# Fitting a Nanobody to a Helix and Loop Surface of Rifampin ADP-Ribosyltransferase

A protein surface that mixes hydrophobic and charged groups makes competing demands on a binder, which must cover nonpolar side chains without depriving polar groups of both water and a partner. The site considered here, on bacterial NAD(+)--rifampin ADP-ribosyltransferase, posed this problem across helices and loops. A nanobody directed against the enzyme was mutated stepwise, and each mutant was made from, and compared with, the current lead. All structures and effects reported here were computed rather than measured, and they remain plausible but untested predictions.

Target sequence: MTGPFLHGTRAAFAPGDLVLPGRPSHFRPERPLMHVYFTTRPEAAAWGAELAAALALEAADPPEARVYEVEPTGPFEDDPNVTDKKFPGNPTRSYRSRAPLRVVGEVSDWPRHSPKELEVMLTGLARLRAQGLDVVYD

Starting nanobody sequence: QVQLVESGGGLVQAGGSLRLSCAASGSIYVINIMGWYRQAPGKERELVAAIAIFDGGTYYADSVKGRFTISRDNAKNTVYLQMNSLKPEDTAVYYCAAKLMFSRLSYWGQGTQVTVSS

Modelled complex:
């Protein structure tokens, strides 16, 4: 398993900071997350950052999407929200941990998705939620 | 919901090639992973290859690495499996499968037969 490990977010961090579990969920804000999430794939981290920022659209000035290089501080497992047991190869190379992530530094050159790609994703997630078919594993 | 339709199966001699297609329709914008399983007679269904639709990450079973390539065409909502250097042990029904992001829902196609003769 080779890095770097990446974490997409709307929160601002400095090197040496810890990304702690227990933050409010972007999808279910009333339920704190029991895990922190990360990936070795820049495009997956980009989605994490872009969705985190986009789901805060009520702000007069939307928060900035950010990607950080991180190091996990404890055990981690495949992220069931973006893969499942049917696809055990974890093609998204996405993970979660109950232990904090240590921030190494901000990644400035990460791949952005087009506004159209983001709109399509957000529309699809909204339709899934409206039908009661959304499930967040945490 | 999501419908998956496979095509491209058939009979081919060992050493030959086939390209399978899986076209997705319906509520396709939250499909996160698509892939191919296969099931030979008397054997369990096994994952052959998978692709993460949104980031392009791939997985291959060891038995097919270097011979099979999974790819996507997001404009056509279609995933392909290019199968080269086919062997008799590749004979199976190949099933397309898809998983939705942030959901328990996953879908299967009806399968397409691939037969590789000696």
């Amino acid at each position: 398993m080779t890095g770097p490990f990446l974490h997409g977010t709307r929160a601002a961090f400095a090197p040496g900071d810890l990304v702690l579990p227990g933050r409010p969920s972007h999808f279910r804000p009333e339920r704190p997350l029991m895990h922190v999430y990360f990936t070795t794939r820049p495009e997956a981290a980009a989605w994490g950052a872009e969705l985190a920022a986009a789901l805060a659209l009520e702000a007069a000035d939307p928060p900035e999407a950010r990607v950080y290089e991180v190091e996990p501080t404890g055990p981690f497992e495949d992220d069931p929200n973006v893969t499942d047991k049917k696809f055990p190869g974890n093609p998204t190379r996405s993970y979660r941990s109950r232990a904090p992530l240590r921030v190494v530094g901000e990644v400035s050159d990460w791949p952005r998705h087009s506004p159209k790609e983001l709109e399509v994703m957000l529309t699809g997630l909204a339709r899934l939620r409206a039908q009661g078919l959304d499930v967040v594993y945490d | 919901q999501v419908q998956l339709v496979e095509s491209g199966g058939g009979l081919v001699q060992a050493g030959g090639s086939l390209r399978l297609s899986c076209a997705a329709s319906g509520s396709i914008y939250v499909i996160n992973i698509m892939g191919w399983y296969r099931q030979a007679p008397g054997k369990e269904r096994e994952l052959v290859a998978a692709i993460a639709i949104f980031d392009g990450g791939t997985y291959y079973a060891d038995s097919v690495k270097g011979r099979f390539t999974i790819s996507r065409d997001n404009a056509k909502n279609t995933v392909y499996l290019q199968m080269n250097s086919l062997k008799p042990e590749d004979t199976a029904v190949y099933y397309c499968a898809a998983k939705l992001m942030f959901s328990r829902l996953s879908y299967w196609g009806q399968g397409t037969q691939v037969t590789v003769s000696s």

Residues are numbered sequentially along each chain, without an antibody numbering scheme. The starting nanobody, which served as the first lead, could not be placed on the target with confidence.

## 1. Gly35Glu

The Gly35Glu mutant's predicted grip on the target was looser than that of the starting design. The mutation added bulk and negative charge at a CDR1 position that had no side chain. Neither design had a reliable pose, so contacts could not explain the loss, and Gly35 was retained.

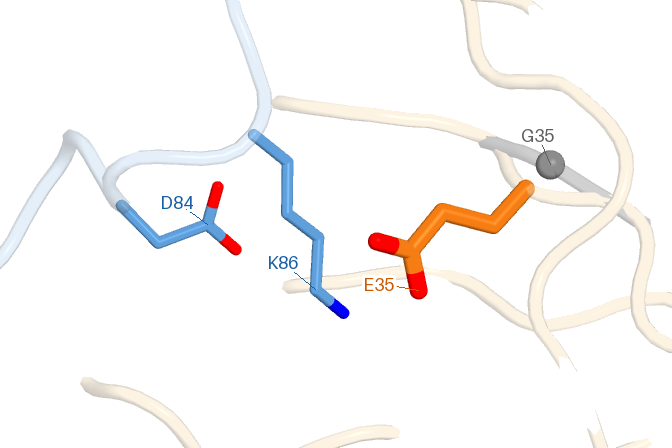
Gly35Glu near target Asp84 and Lys86, with the old binder laid onto the new pose; close-ups show the old side chain in gray, the new one in orange and target residues in blue. Dashes in these pictures mark polar contacts in a single prediction; only those that persist from model to model count as bonds in the text.

## 2. Ile33Trp

Predicted binding after Ile33Trp was about the same. Exchanging a branched aliphatic side chain in CDR1 for a broad indole ring offered more nonpolar surface, but the placement of the nanobody remained uncertain. The mutation was not kept.

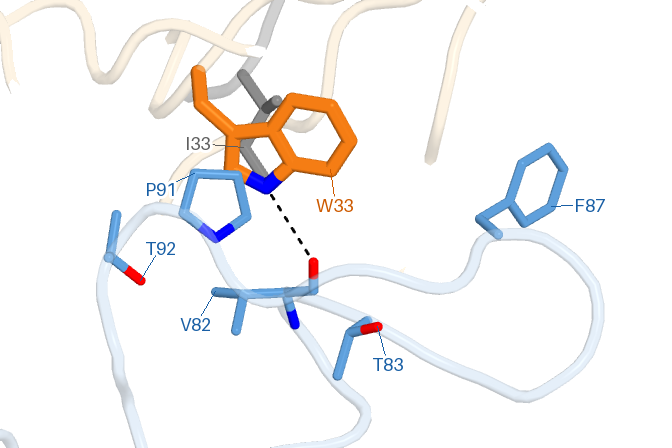
Ile33Trp with target Val82, Thr83, Phe87, Pro91 and Thr92.

## 3. Val30Trp

Introduced into the starting design, Val30Trp was a setback for modelled binding. The indole may have been too large for this CDR1 position, although no dependable pose was available to support that inference. Val30 stayed.

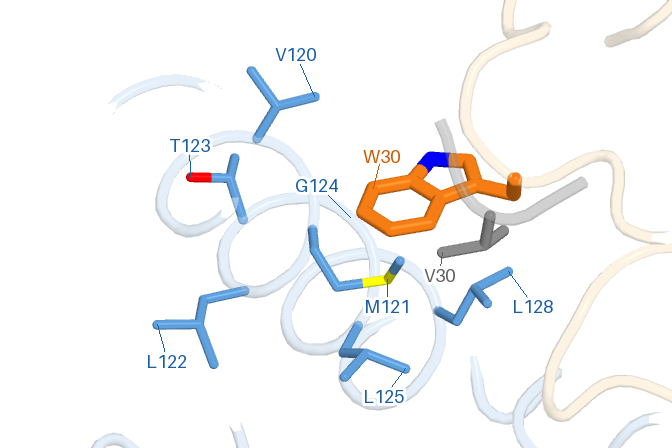
Val30Trp beside target residues including Val120, Met121, Leu125 and Leu128.

## 4. Gly35Leu

The computed grip of the Gly35Leu mutant loosened, and its pose was unresolved. Both a charged and a nonpolar replacement had now fared worse than glycine, which suggested that position 35 had little room for a side chain of this size. The starting design remained the current lead.

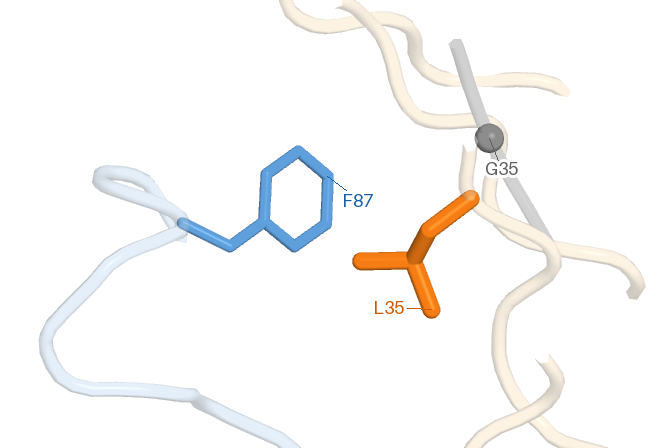
Gly35Leu with target Phe87.

## 5. Ala98Ser

The Ala98Ser mutant was predicted to hold the target more tightly than before. The nanobody now adopted a credible pose, in which Ser98 of CDR3 only grazed target Phe87. So slight a contact hardly explained the gain, and the added hydroxyl may instead have influenced the conformation of CDR3. This mutant became the current lead.

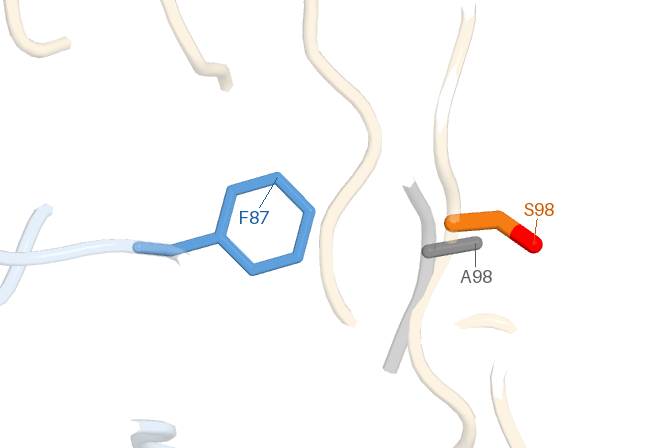
Ala98Ser with target Phe87.

## 6. Ile33Tyr

Binding after Ile33Tyr was predicted to be far weaker. In the current lead, Ile33 lay against target Phe87, pairing an aliphatic side chain with an aromatic ring, whereas the mutant had no trustworthy pose. The longer, hydroxyl-bearing tyrosine may have disrupted that fit. Size alone was a doubtful explanation, since tryptophan had been neutral, albeit in a design with no settled pose to lose. Ile33 was retained.

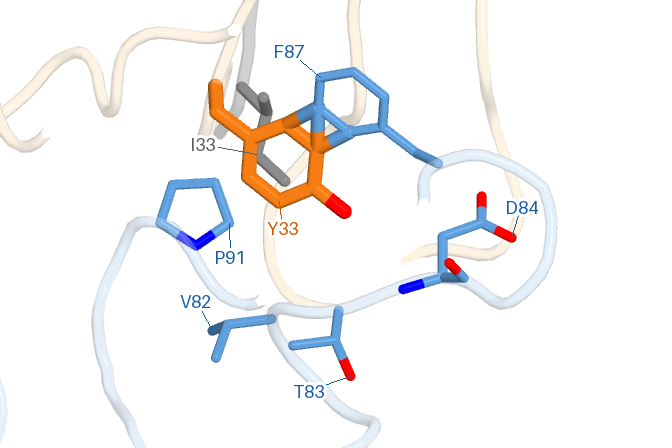
Ile33Tyr with target Val82, Thr83, Asp84, Phe87 and Pro91.

## 7. Ser103Leu

Introduced into the current lead, Ser103Leu was a large setback for predicted binding. Ser103 of CDR3 had rested against target Leu128 and formed a hydrogen bond to the backbone of target Leu133, and its replacement left the complex poorly defined. Leucine might have seemed suited to such nonpolar neighbours, but it lacked the hydroxyl and needed more space, either of which could have caused the loss. The mutation was discarded.

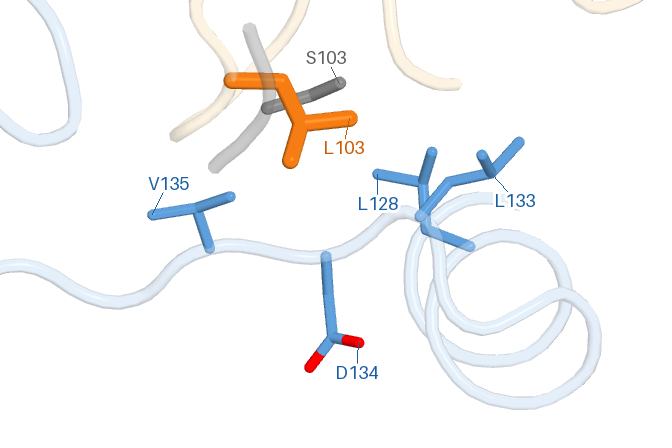
Ser103Leu, laid onto the earlier design's pose, with target Leu128, Leu133, Asp134 and Val135.

## 8. Arg104Leu

The modelled grip of the Arg104Leu mutant loosened. Arg104 of CDR3 had made only glancing contact with target Val135 and Tyr137, yet the nanobody could no longer be placed reliably without it. Those contacts explained little, though a charged side chain may have suited the edge of the interface better than a hydrophobic one. Arg104 was kept.

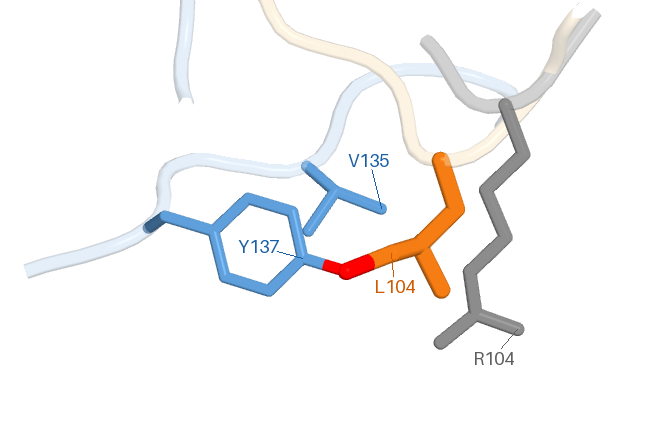
Arg104Leu with target Val135 and Tyr137.

## 9. Asn32Ser

The Asn32Ser mutant's predicted grip was far tighter than before. Asn32 of CDR1 had packed against target Val82 and formed a hydrogen bond to its backbone, whereas the shorter serine made no persistent contact with the target.

The neighbouring contacts, however, were rearranged. Binder Val30 moved from Gly124 and Leu125 to Val120 and Met121 on the target helix, binder Ile31 took up contact with Leu125, and binder Ala52 lost its packing against target Pro91. The smaller residue may therefore have let CDR1 settle more favourably against the helix, even at the cost of a hydrogen bond. Asn32Ser joined Ala98Ser in the current lead.

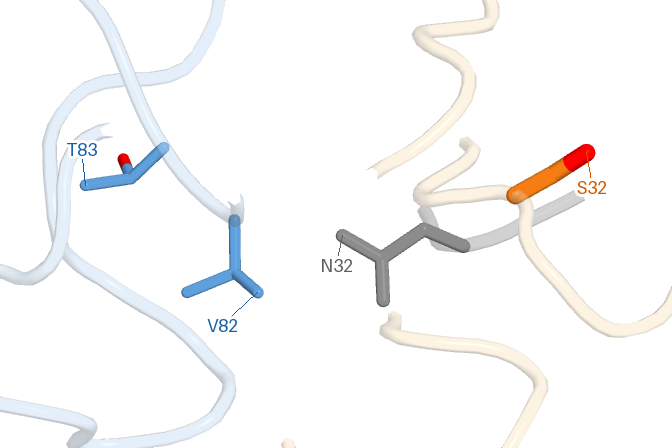
Asn32Ser with target Val82 and Thr83.

## 10. Gly57Asp

Computed binding after Gly57Asp was essentially unchanged. Gly57 of CDR2 had only brushed target Arg41 and Pro91, while aspartate packed against Arg41 and formed a salt bridge with target Arg93. Binder Ser32 gained packing and a hydrogen bond at target Val82, and binder Ile33 exchanged Val82 for target Thr92. Meanwhile, binder Val30 and Ile31 lost their respective contacts with target Val120 and Leu125. These gains and losses apparently cancelled, and the current lead was unchanged.

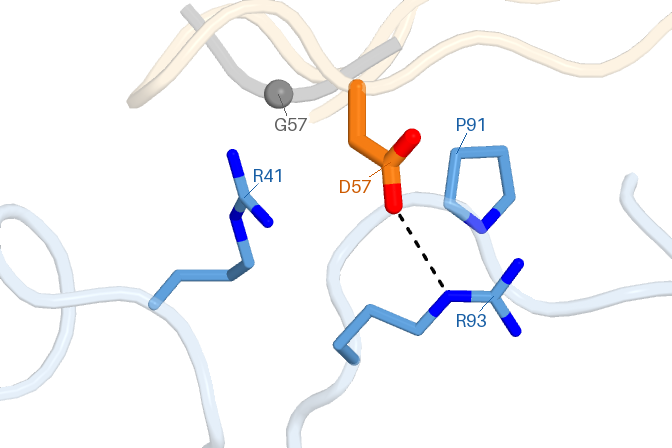
Gly57Asp with target Arg41, Pro91 and Arg93.

## 11. Gly57Ile

At the same position, Gly57Ile was a severe setback for modelled binding. The light contacts of glycine gave way to a complex with no reliable pose. Isoleucine presumably brought branched, nonpolar bulk close to the target's arginines without the compensating charge of aspartate. It was not carried forward.

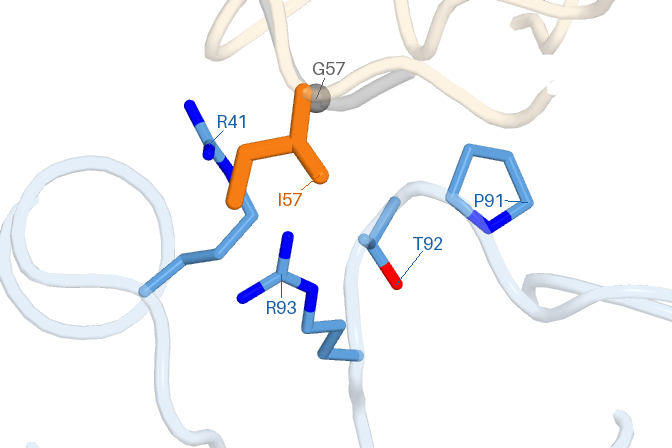
Gly57Ile, laid onto the earlier design's pose, with target Arg41, Pro91, Thr92 and Arg93.

## 12. Gly57Ser

The predicted grip of the Gly57Ser mutant loosened sharply. Serine scarcely reached target Pro91, and although binder Tyr59 gained contact with target Pro88, binder Ile33 parted from target Val82. Binder Asp55 also lost its backbone hydrogen bond to target Arg41 and its packing against target Ala44. Together, the substitutions suggested that even a small side chain at position 57 carried a cost, which aspartate offset through charge pairing. Serine was rejected.

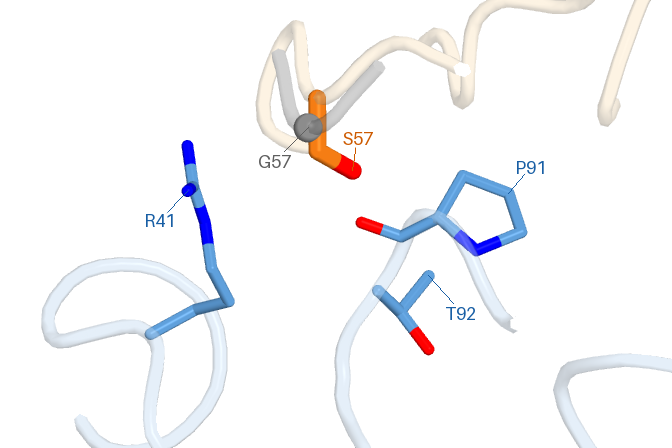
Gly57Ser with target Arg41, Pro91 and Thr92.

## 13. Asp55Leu

The Asp55Leu mutant's computed hold on the target was looser than that of the current lead. Asp55 of CDR2 had lain against target Arg41, Glu43 and Ala44, engaging Arg41 through both a salt bridge and a backbone hydrogen bond. The mutant adopted a different pose, with leucine against target Met121, Gly124, Leu125 and Leu128. This hydrophobic packing apparently did not make up for polar contacts that may have oriented the nanobody, and Asp55 was retained.

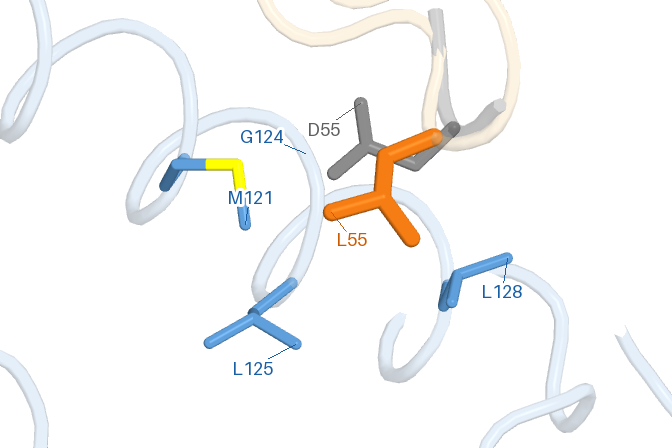
Asp55Leu with target Met121, Gly124, Leu125 and Leu128, the old binder laid onto the new pose.

## 14. Ala97Val/Phe102Leu

Binding after the CDR3 double mutation Ala97Val/Phe102Leu was predicted to be much weaker. Val97 packed against target Phe87, as alanine had. Leu102 preserved the main-chain hydrogen bonds with target Asn81 and Val135 and the packing against Asn81, and it added contact with target Phe27.

Elsewhere, binder Tyr59 reached target Pro88 and binder Ser103 gained a hydrogen bond to the backbone of target Leu133, while binder Phe54 lost contact with target Ala44. These changes did not account for so large a decline, and neither mutation could be blamed individually. Both were discarded.

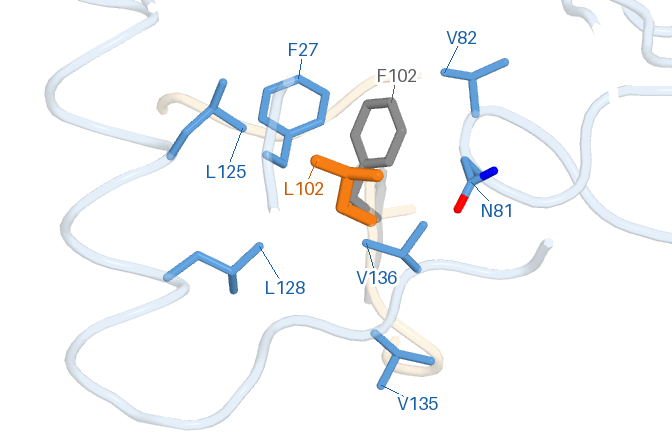
Phe102Leu with target residues including Phe27, Asn81, Leu128 and Val135.

## 15. Ser98Gly

Introduced into the current lead, Ser98Gly was a setback for predicted binding. Glycine, like serine, lay only at the fringe of target Phe87, but the CDR1 contacts shifted. Binder Tyr29 replaced Val30 against target Val120 and Met121 and also reached target Trp47, while binder Ile31 left target Leu125. Serine had now outperformed both alanine and glycine, consistent with an indirect structural role for its hydroxyl, and it was kept.

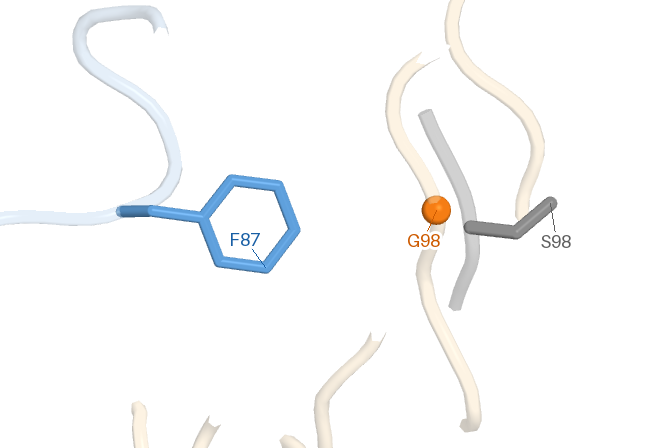
Ser98Gly with target Phe87.

## 16. Ala52Gly/Gly57Asp

The modelled grip of the Ala52Gly/Gly57Asp mutant tightened. Position 52 of CDR2 made only marginal contact with target Pro91 and Thr92, both before and after mutation. Asp57, in place of the loosely engaged glycine, packed against target Pro91 and Arg93, formed a salt bridge with Arg93 and shared a main-chain hydrogen bond with Pro91. In CDR1, Ser32 gained packing and a hydrogen bond at target Val82 as Ile33 withdrew from it, and Val30 exchanged target Val120 for Leu125, which Ile31 released.

Because Gly57Asp alone had been neutral, removing the methyl group at position 52 may have allowed Asp57 to sit better against the target loop. Ala52Gly was not tested alone, however, so cooperation could not be distinguished from an independent benefit. Both mutations were carried forward.

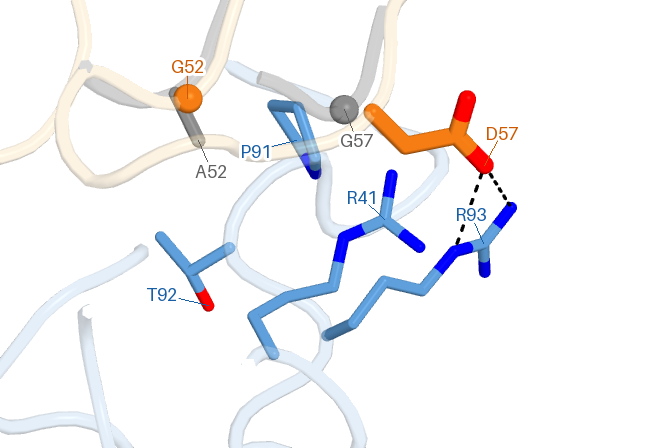
Ala52Gly/Gly57Asp with target Arg41, Pro91, Thr92 and Arg93, the old binder laid onto the new pose.

## The final design and the preferences of the target

The best design overall carried Asn32Ser/Ala52Gly/Gly57Asp/Ala98Ser. It had a confidently modelled interface and was predicted to bind far better than the starting nanobody.

Final sequence: QVQLVESGGGLVQAGGSLRLSCAASGSIYVISIMGWYRQAPGKERELVAAIGIFDGDTYYADSVKGRFTISRDNAKNTVYLQMNSLKPEDTAVYYCASKLMFSRLSYWGQGTQVTVSS

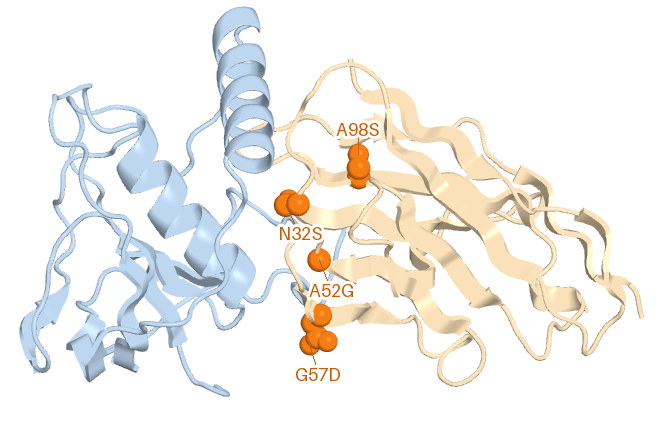
The whole final complex, with the target in pale blue, the binder in pale orange and the side chains that differ from the start as orange spheres.

The predictions favoured a binder that covered both the helical and the loop regions with largely nonpolar side chains. On the helices, binder Ile28, Tyr29 and Val30 lay along target Val120, Met121, Leu125 and Leu128, while binder Phe54 reached target Trp47 and Met121. In the loop, target Phe87 was surrounded by binder Ile33, Leu47, Ala50 and Lys99. Moderately sized aliphatic residues sufficed at positions 30 and 33, where aromatic replacements brought no predicted gain.

Among the polar contacts, the predictions favoured aspartate at binder position 55, near target Arg41, and at position 57, facing target Arg93, the latter in combination with Gly52. CDR3 engaged the target backbone through the main chain of Phe102 and a small polar residue at position 103. Serine was also preferred at positions 32 and 98, and glycine at 35, probably for their effects on the shape of the binder.

The predictions argued against leucine in place of Asp55, Ser103 or Arg104, against the uncharged side chains tried at position 57, and against Val30Trp, Ile33Tyr and the Ala97Val/Phe102Leu pair. On this surface, added hydrophobic bulk never improved modelled binding, which benefited instead from small residues that appeared to let the loops fit.